The surface this binder covers is mixed. At its heart are strands bearing small and greasy side chains: alanine, isoleucine and phenylalanine. Around them run loops rich in lysine and glutamate, along with exposed stretches of backbone that can accept or donate hydrogen bonds. A good partner must therefore fill greasy hollows, answer charges and pair with backbone, all at once. The target is a YkgJ family cysteine cluster protein from Acidobacteriota, and the binder is a 93-residue minibinder. Everything said here about structure or binding was computed by models, and none of it was measured at the bench.

Target sequence: MPDNESTLPGIVENTPRLGLDDRFTFQCGKHMDCFTKCCQGVSILLTPYDVLKLKRGLGINSSEFLDQYTFVMQSKEKKIPAVFLKMSDDSQVCPFVSDKGCAVYTHRPWACRMYPLGMAEPKNPEQAAQRFYFLLKEDLCHGHDTGAGCTVREWIADQNIEPFDLNQVSFRQLMGHPGWDNPELLTGEKLAMFYMAAYDLDRFRSFVFDTRFLDLFDVDEARVDALRTDDVELLEFGMDWLAFSLFGESKRMKLTKTAKPRCVPGTEVAAPAEAGL

Starting binder sequence: KKLSPKFLKIIYKGFPWLQEKVEKGEITLEELLELLDEEEFLEKFQESVIDAFISNGGIDIGEDGTHSFYSIFFFFSKRSIKILIKILKQLFK

In the starting design, the binder's fourth helix lay along the target's Ser75 to Phe84 stretch. Ile54 packed against the target's Ser75, Ile80, Ala82 and Phe84, and Asp51 hydrogen-bonded to the backbone of Lys76. The binder's strands ran beside the target's Met119 to Lys123, pairing through backbone hydrogen bonds from Thr66, Ser68 and Tyr70. Its fifth helix brought Arg79 to the target's Glu138 in a salt bridge. Each variant below is compared with the working design of its moment.

The first change was K6I, in the binder's first helix. Lys6 sat near the target's Lys123, two positive charges close together. Predicted effect on the binder's hold on the target: neither tighter nor looser. Ile6 made no steady contact with the target. Elsewhere the binder's Phe75 came to pack on Val42, while Asp51 lost its packing on Ser75. The like charges had probably cost little, and the working design stood.

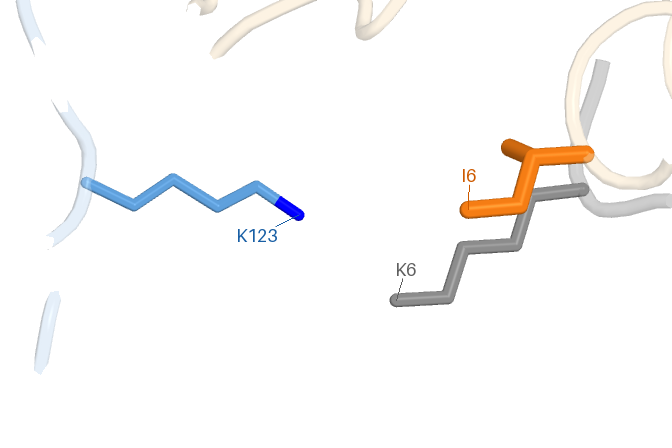
Close-up of K6I, with the old side chain gray, the new one orange and the target's Lys123 blue. Each close-up shows one of several predicted models, with close polar atoms joined by dashes; some don't hold up in repeat predictions, and the text doesn't count them.

F73Y altered the binder's second strand, where Phe73 packed on the target's Ala111. With this change, the working design was predicted to be matched, not beaten, as a binder of the target. The pose shifted, and Tyr73 packed on Trp110, Met119 and Glu121 and paired with the backbone of Met119. Binder residues Tyr70 and Phe76 also gained packing, on Gln130 and Ser43. Tyrosine is about as bulky as phenylalanine, which may be why little was gained or lost. The working design was kept.

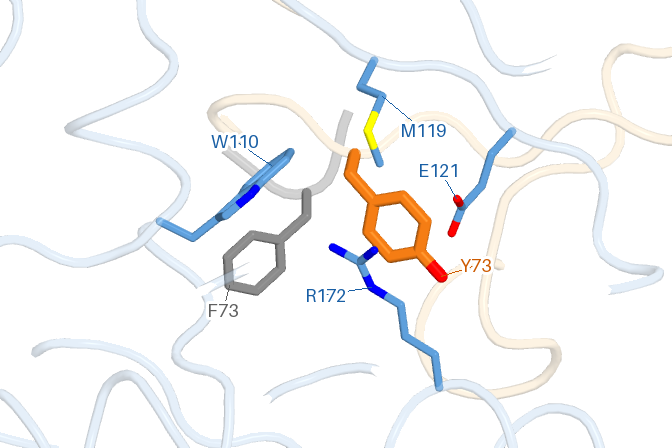
Close-up of F73Y, with the old binder laid onto the new pose and the target's Trp110, Met119, Glu121 and Arg172 drawn.

The next variant joined three changes, D51S + H67F + R79W. Asp51 held the backbone of the target's Lys76 and packed on Ser75 and Lys76. His67, in a loop, packed on Glu121, Pro122 and Phe132. Arg79 bridged to Glu138, hydrogen-bonded to the backbone of Gln40 and packed on Leu140. On the matter of this trio, predicted binding suffered. Ser51 and Phe67 made no steady contact, and Trp79 packed on Tyr115, Leu136 and Glu138. The pose shifted, and Ser55 lost its backbone hydrogen bond to Lys78. Tryptophan cannot replace arginine's charge beside Glu138, but the trio does not show which change did the harm. The working design was unchanged.

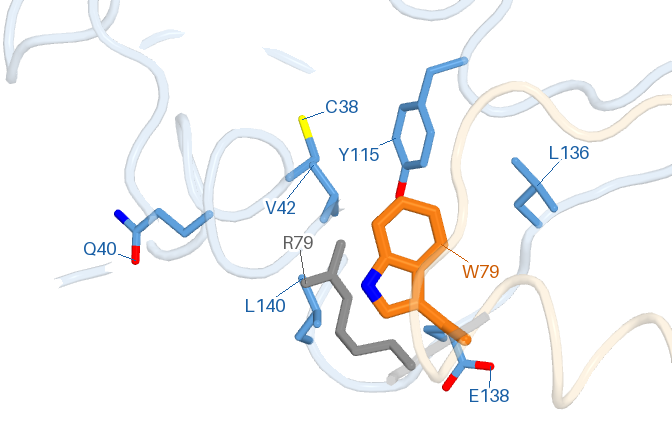
Close-up of R79W, with the target's Cys38, Gln40, Val42, Tyr115, Leu136, Glu138 and Leu140 drawn.

F75I came next, in the loop before the binder's fifth helix, where Phe75 had no steady contact with the target. The change was predicted to be a wash. Ile75 packed on the target's Val42 and Ala111, and the binder's Tyr70 gained packing on Arg172. Isoleucine is also greasy, so it can sit against such neighbours, yet the added contacts brought no predicted benefit. The working design stayed as it was.

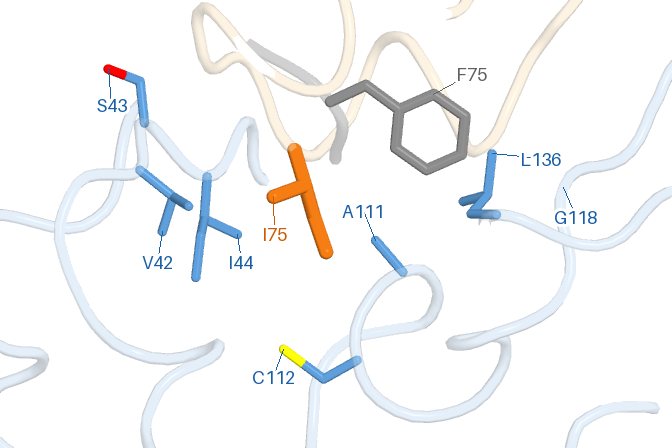
Close-up of F75I, with the target's Val42, Ser43, Ile44, Ala111, Cys112, Gly118 and Leu136 drawn.

F73M returned to the strand position where Phe73 packed on Ala111. Predicted binding, given this change, stayed level. Met73 packed on the target's Trp110 instead, and the binder's Phe75 picked up Val42. Like tyrosine, methionine is a sizeable side chain that can pack on greasy neighbours, and the site seemed to accept either. The working design was retained.

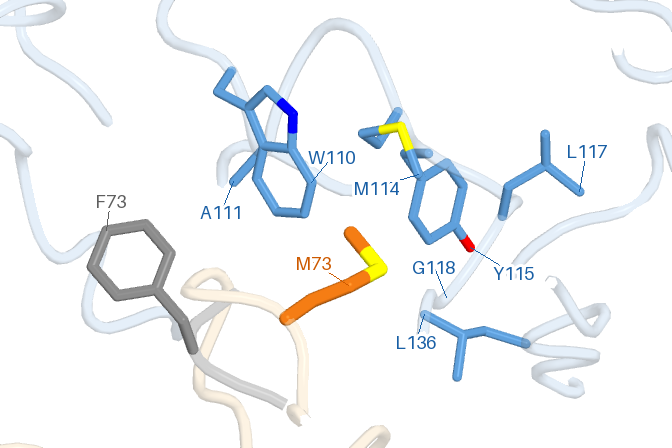
Close-up of F73M, with the target's Trp110, Ala111, Met114, Tyr115, Leu117, Gly118 and Leu136 drawn.

D60L altered the binder's first strand, where Asp60 both packed on the target's Lys123 and formed a salt bridge with it. Predicted effect on the binder's hold on the target: looser. Leu60 still packed on Lys123, but the salt bridge was gone. Phe75 gained packing on Val42, and Asp51 lost its packing on Ser75. The likely reason is charge, since leucine offers nothing to balance the lysine. The working design was not replaced.

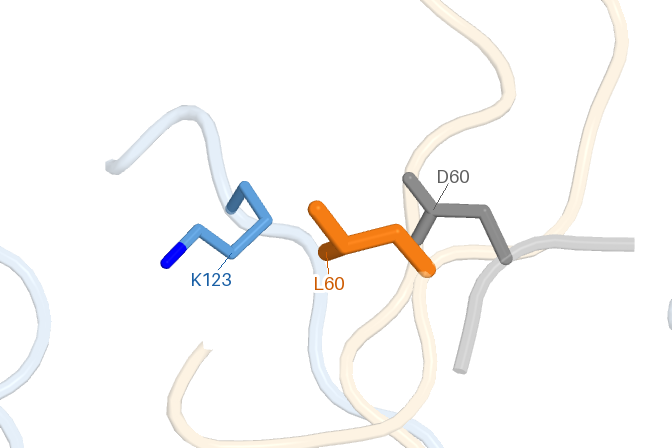
Close-up of D60L, with the target's Lys123 drawn.

S68N altered a binder loop residue, Ser68, whose backbone paired with that of the target's Glu121. With this change in place, the working design was predicted to be outperformed as a binder of the target, by a plain margin. Asn68 kept the backbone pairing and also packed on Lys123. Around it, Gly65 gained a backbone hydrogen bond to Lys123, His67 one to the backbone of Gln130, and Tyr70 packing on Arg172. Asparagine's larger polar side chain probably suited the lysine better than serine's small one. This variant became the working design.

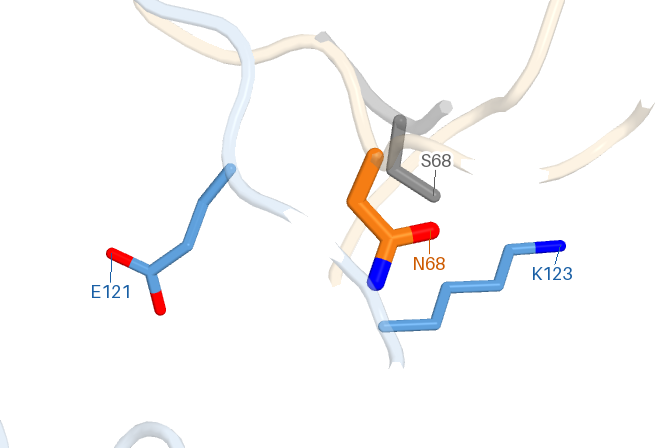
Close-up of S68N, with the target's Glu121 and Lys123 drawn.

F69Y was made on that new background. Phe69, in the binder's second strand, packed on the target's Ile11, Ala120 and Phe134. On the matter of this change, binding was predicted to be unaffected. Tyr69 kept all three neighbours and added Phe132, while Phe75 gained Val42. The aromatic ring was preserved, which may explain the level result. The working design still carried Phe69.

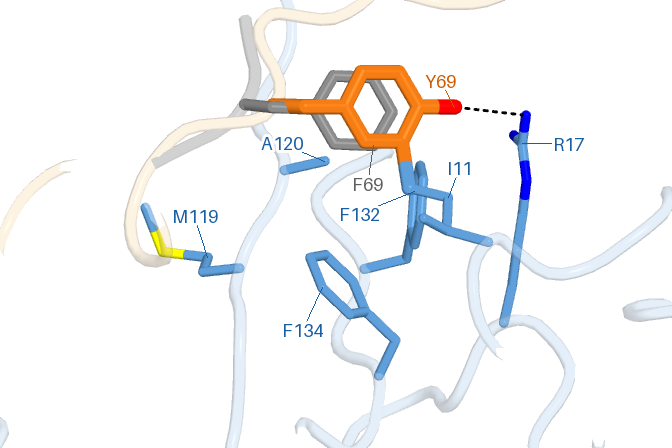
Close-up of F69Y, with the target's Ile11, Arg17, Met119, Ala120, Phe132 and Phe134 drawn.

The next variant joined F7I + S55E + F69Y. Phe7, in the first helix, had no steady contact with the target. Ser55, in the fourth, gave a backbone hydrogen bond to Lys78, and Phe69 packed as before. Together the changes were predicted to be a plain improvement. Ile7 still touched nothing steadily, and Tyr69 packed on Ala120 and Phe134. Glu55 kept the backbone bond to Lys78, and its side chain hydrogen-bonded to Ser75 and to the backbone of Glu77 and Lys78, though it also sat near the like charge of Glu77. The new polar contacts at 55 are the likeliest source of the gain, but the trio alone does not prove it. All three changes were carried forward.

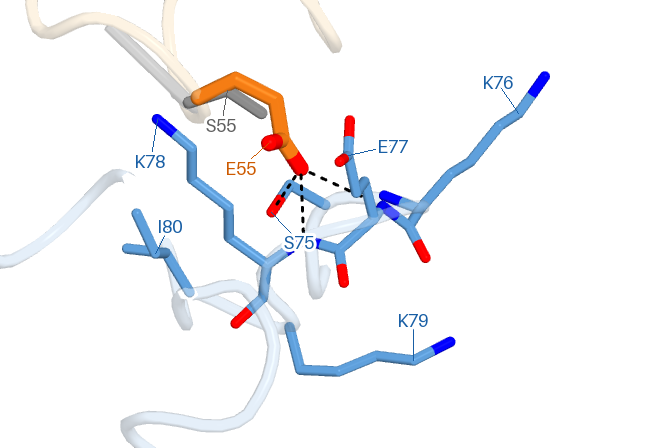
Close-up of S55E, with the target's Ser75, Lys76, Glu77, Lys78, Lys79 and Ile80 drawn.

E55Y then tested that helix position by itself, replacing Glu55 and its hydrogen bonds to Ser75, Glu77 and Lys78. Predicted binding to the target, given this change, dropped sharply. Tyr55 packed on the target's Ile80, Ala82 and Met175, and the pose shifted. Phe53 lost Leu45 and Asp51 lost its packing on Lys76, though Gln46 gained a hydrogen bond to Ser43. Tyrosine's greasy contacts probably could not make up for the polar ones lost. Glu55 stayed in the working design.

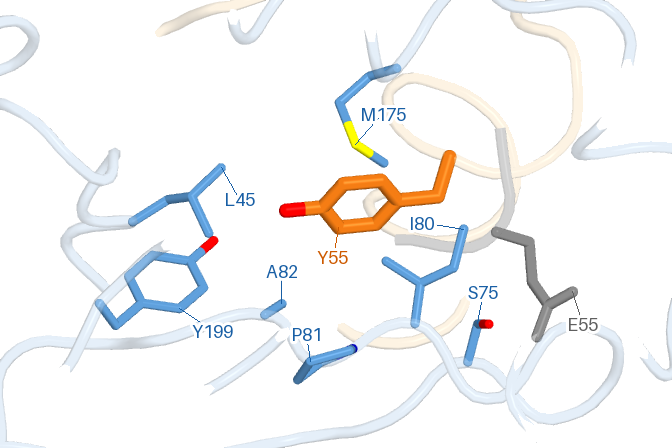
Close-up of E55Y, with the target's Leu45, Ser75, Ile80, Pro81, Ala82, Met175 and Tyr199 drawn.

I54L + G65A + F76W came next. Ile54 packed on the target's Ser75, Ile80, Ala82 and Phe84. Gly65 only grazed Lys123, and Phe76 paired with the backbone of Ser43 and packed on Leu45. Predicted effect on the binder's hold on the target: looser. Leu54 kept only Ser75 and Ala82, Ala65 had no steady contact, and Trp76 packed on Ser43 instead of Leu45. The thinner packing at 54 may have contributed, but the three effects cannot be separated. The working design held its place.

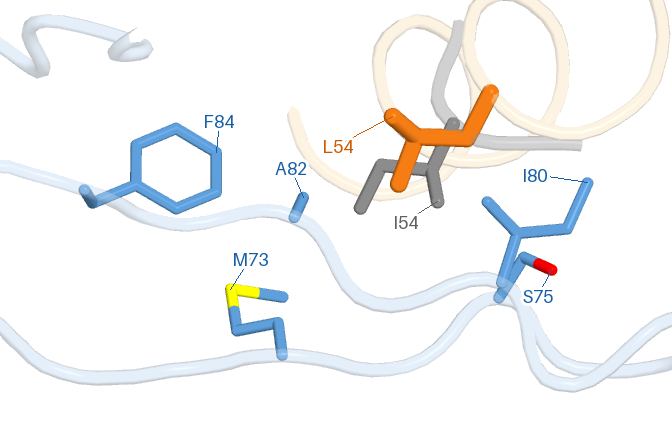
Close-up of I54L, with the target's Met73, Ser75, Ile80, Ala82 and Phe84 drawn.

E55K again replaced Glu55, this time reversing its charge. If this change had gone ahead, the working design would have remained by far the better predicted binder of the target. Lys55 made only a fleeting contact with Ile80. The pose shifted, and Asp51 lost both its hydrogen bond to the backbone of Lys76 and its packing there. A positive side chain was probably unwelcome beside the target's Lys78. The working design kept its glutamate.

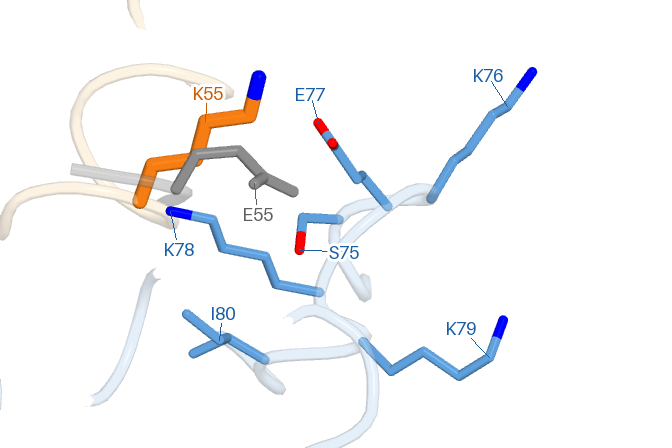
Close-up of E55K, with the target's Ser75, Lys76, Glu77, Lys78, Lys79 and Ile80 drawn.

S77A altered the loop leading into the binder's fifth helix, where Ser77 packed on the target's Val42. On the matter of this change, predicted binding suffered. Ala77 made only loose contact with Gly41, Val42 and Glu138. The pose shifted, Ile87 traded Ile11 for Thr15, and Leu91 gained contacts with Arg17. Alanine is smaller and lacks the hydroxyl, but the contacts do not fully explain the loss. Ser77 remained in the working design.

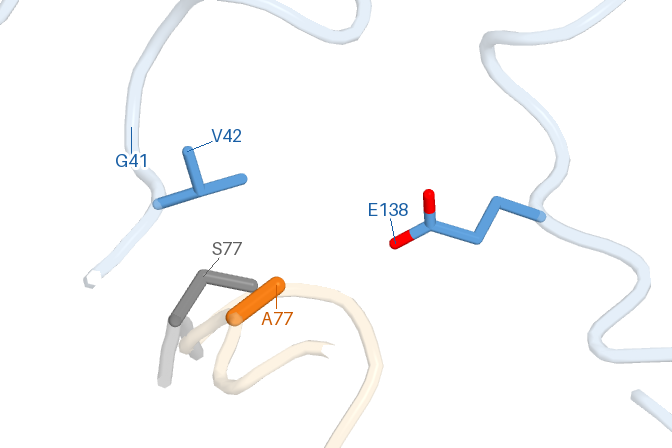
Close-up of S77A, with the target's Gly41, Val42 and Glu138 drawn.

I54W placed a much larger side chain where Ile54 packed on Ser75, Ile80, Ala82 and Phe84. The change was predicted to be a severe setback. Trp54 packed on Leu45, Ile80, Pro81, Ala82 and Phe171, and hydrogen-bonded to the backbone of Pro81, as the pose shifted. The contacts were many, yet the prediction was poor, perhaps because the site has no room for such bulk without moving the binder. Ile54 stayed.

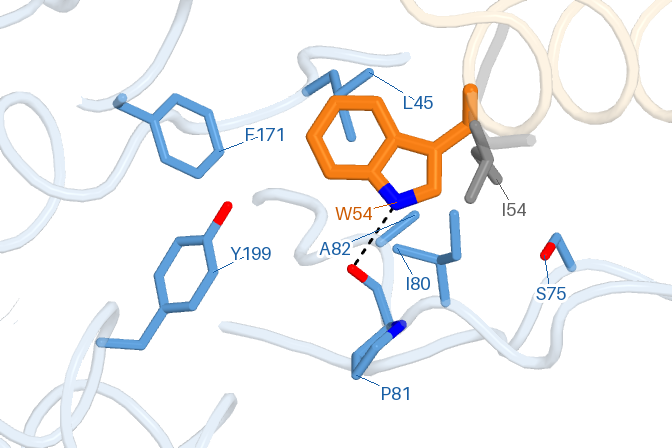
Close-up of I54W, with the target's Leu45, Ser75, Ile80, Pro81, Ala82, Phe171 and Tyr199 drawn.

G62K altered the binder's first strand at Gly62, which had no steady contact with the target. Predicted binding, given this change, rose plainly. Lys62 touched nothing steadily either, but the pose shifted. Gln46 gained a hydrogen bond to Ser43, Ser71 one to Lys123, and Ile72 packing on Ala120. Lys6 moved away from Lys123, and Ile87 lost Ile11. Any benefit must have been indirect, and the contacts do not say how it arose. This variant became the working design.

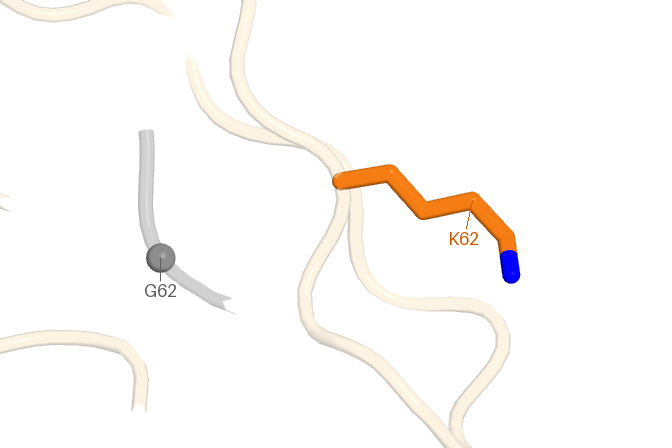
Close-up of G62K, with the old binder laid onto the new pose and no target residue near enough to be drawn.

I72H altered the second strand, where Ile72 packed on the target's Ala120 and Phe134. Predicted effect on the binder's hold on the target: far looser. His72 paired with the backbone of Met119, packed on Met119 and Glu121, and hydrogen-bonded to Glu121. The pose shifted, and Tyr69 lost its backbone pairing with Lys123. Polar histidine was probably a poor substitute in a greasy spot. Ile72 was kept.

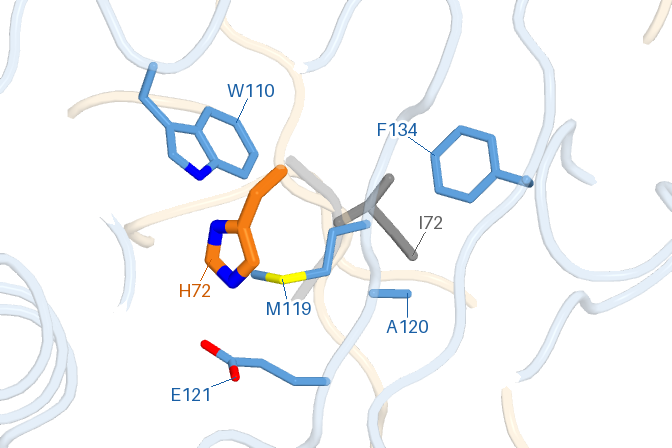
Close-up of I72H, with the target's Trp110, Met119, Ala120, Glu121 and Phe134 drawn.

H67E + F74D + F75M changed three loop residues. His67 now had no steady contact, Phe74 packed on the target's Leu136, and Phe75 packed on Val42, Ala111, Cys112 and Tyr115. With these changes, the working design was again predicted to be much the better binder. Glu67 touched nothing steadily. Asp74 paired with the backbone of Leu45 and packed on Leu45 and Trp110, while Met75 kept Val42, Ala111 and Cys112 and added Ile44. The pose shifted, and the hydrogen bonds from Gln46 to Ser43 and from Ser71 to Lys123 were lost. A charged aspartate in place of greasy Phe74 may have hurt, but no single change can be blamed.

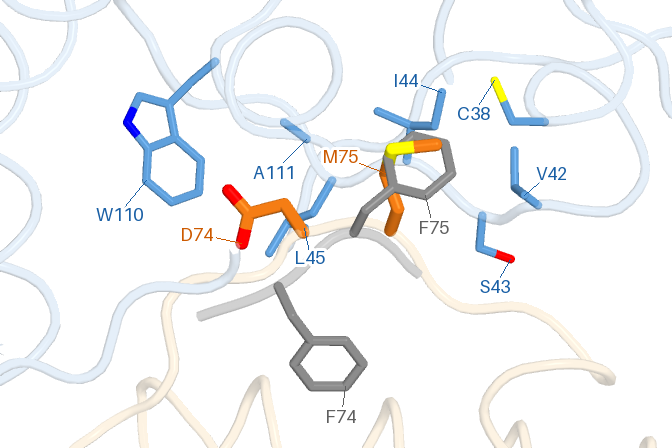
Close-up of F74D and F75M, with the target's Cys38, Val42, Ser43, Ile44, Leu45, Trp110 and Ala111 drawn.

The best design overall was therefore the one reached with G62K, carrying F7I, S55E, G62K, S68N and F69Y. It was predicted to bind far better than the starting design, and its modelled interface was a confident one.

Final binder sequence: KKLSPKILKIIYKGFPWLQEKVEKGEITLEELLELLDEEEFLEKFQESVIDAFIENGGIDIKEDGTHNYYSIFFFFSKRSIKILIKILKQLFK

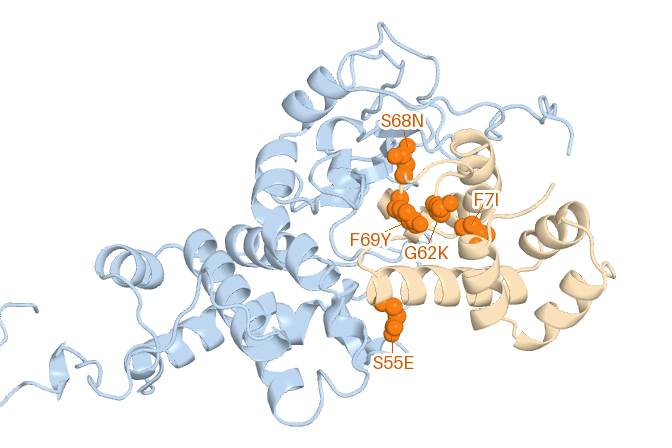
The whole final complex, with the target pale blue, the binder pale orange and the side chains that differ from the start shown as orange spheres.

What this target wants, as far as the predictions go, is a binder that matches each patch in kind. Along Ser75 to Phe84, they favor an acidic residue at binder position 55, where both tyrosine and lysine fared far worse than glutamate. Beside it, position 54 favors isoleucine: tryptophan was far worse, while leucine was tried only in company. Against Ala120 and Phe134, position 72 favors a greasy side chain over histidine. Near Lys123, position 60 favors an acid, and in the final model Asp60 still forms that salt bridge. Asparagine at 68 helped when it was introduced, but the strand pairing later changed. In the final model, Tyr69 and Ser71 pair with Lys123 and Glu121, so the original contacts of Asn68 should not be taken as its lasting role.

Near Val42 and Glu138, the predictions favor keeping Ser77, and the final model also gives it a hydrogen bond to Glu138. Arg79 keeps its salt bridge there, though its replacement was never tried alone. Position 73 accepted phenylalanine, tyrosine or methionine, and position 75 accepted isoleucine as well as phenylalanine, at least in the starting design. Lysine at 62 shows that a residue away from the interface can matter, for reasons the contacts leave open. Above all, the predictions advise against losing or reversing the charge at 55, forcing bulk into 54 or placing a polar ring at 72. They also caution against counting contacts as proof of a better fit, since Trp54 made many and still fared badly.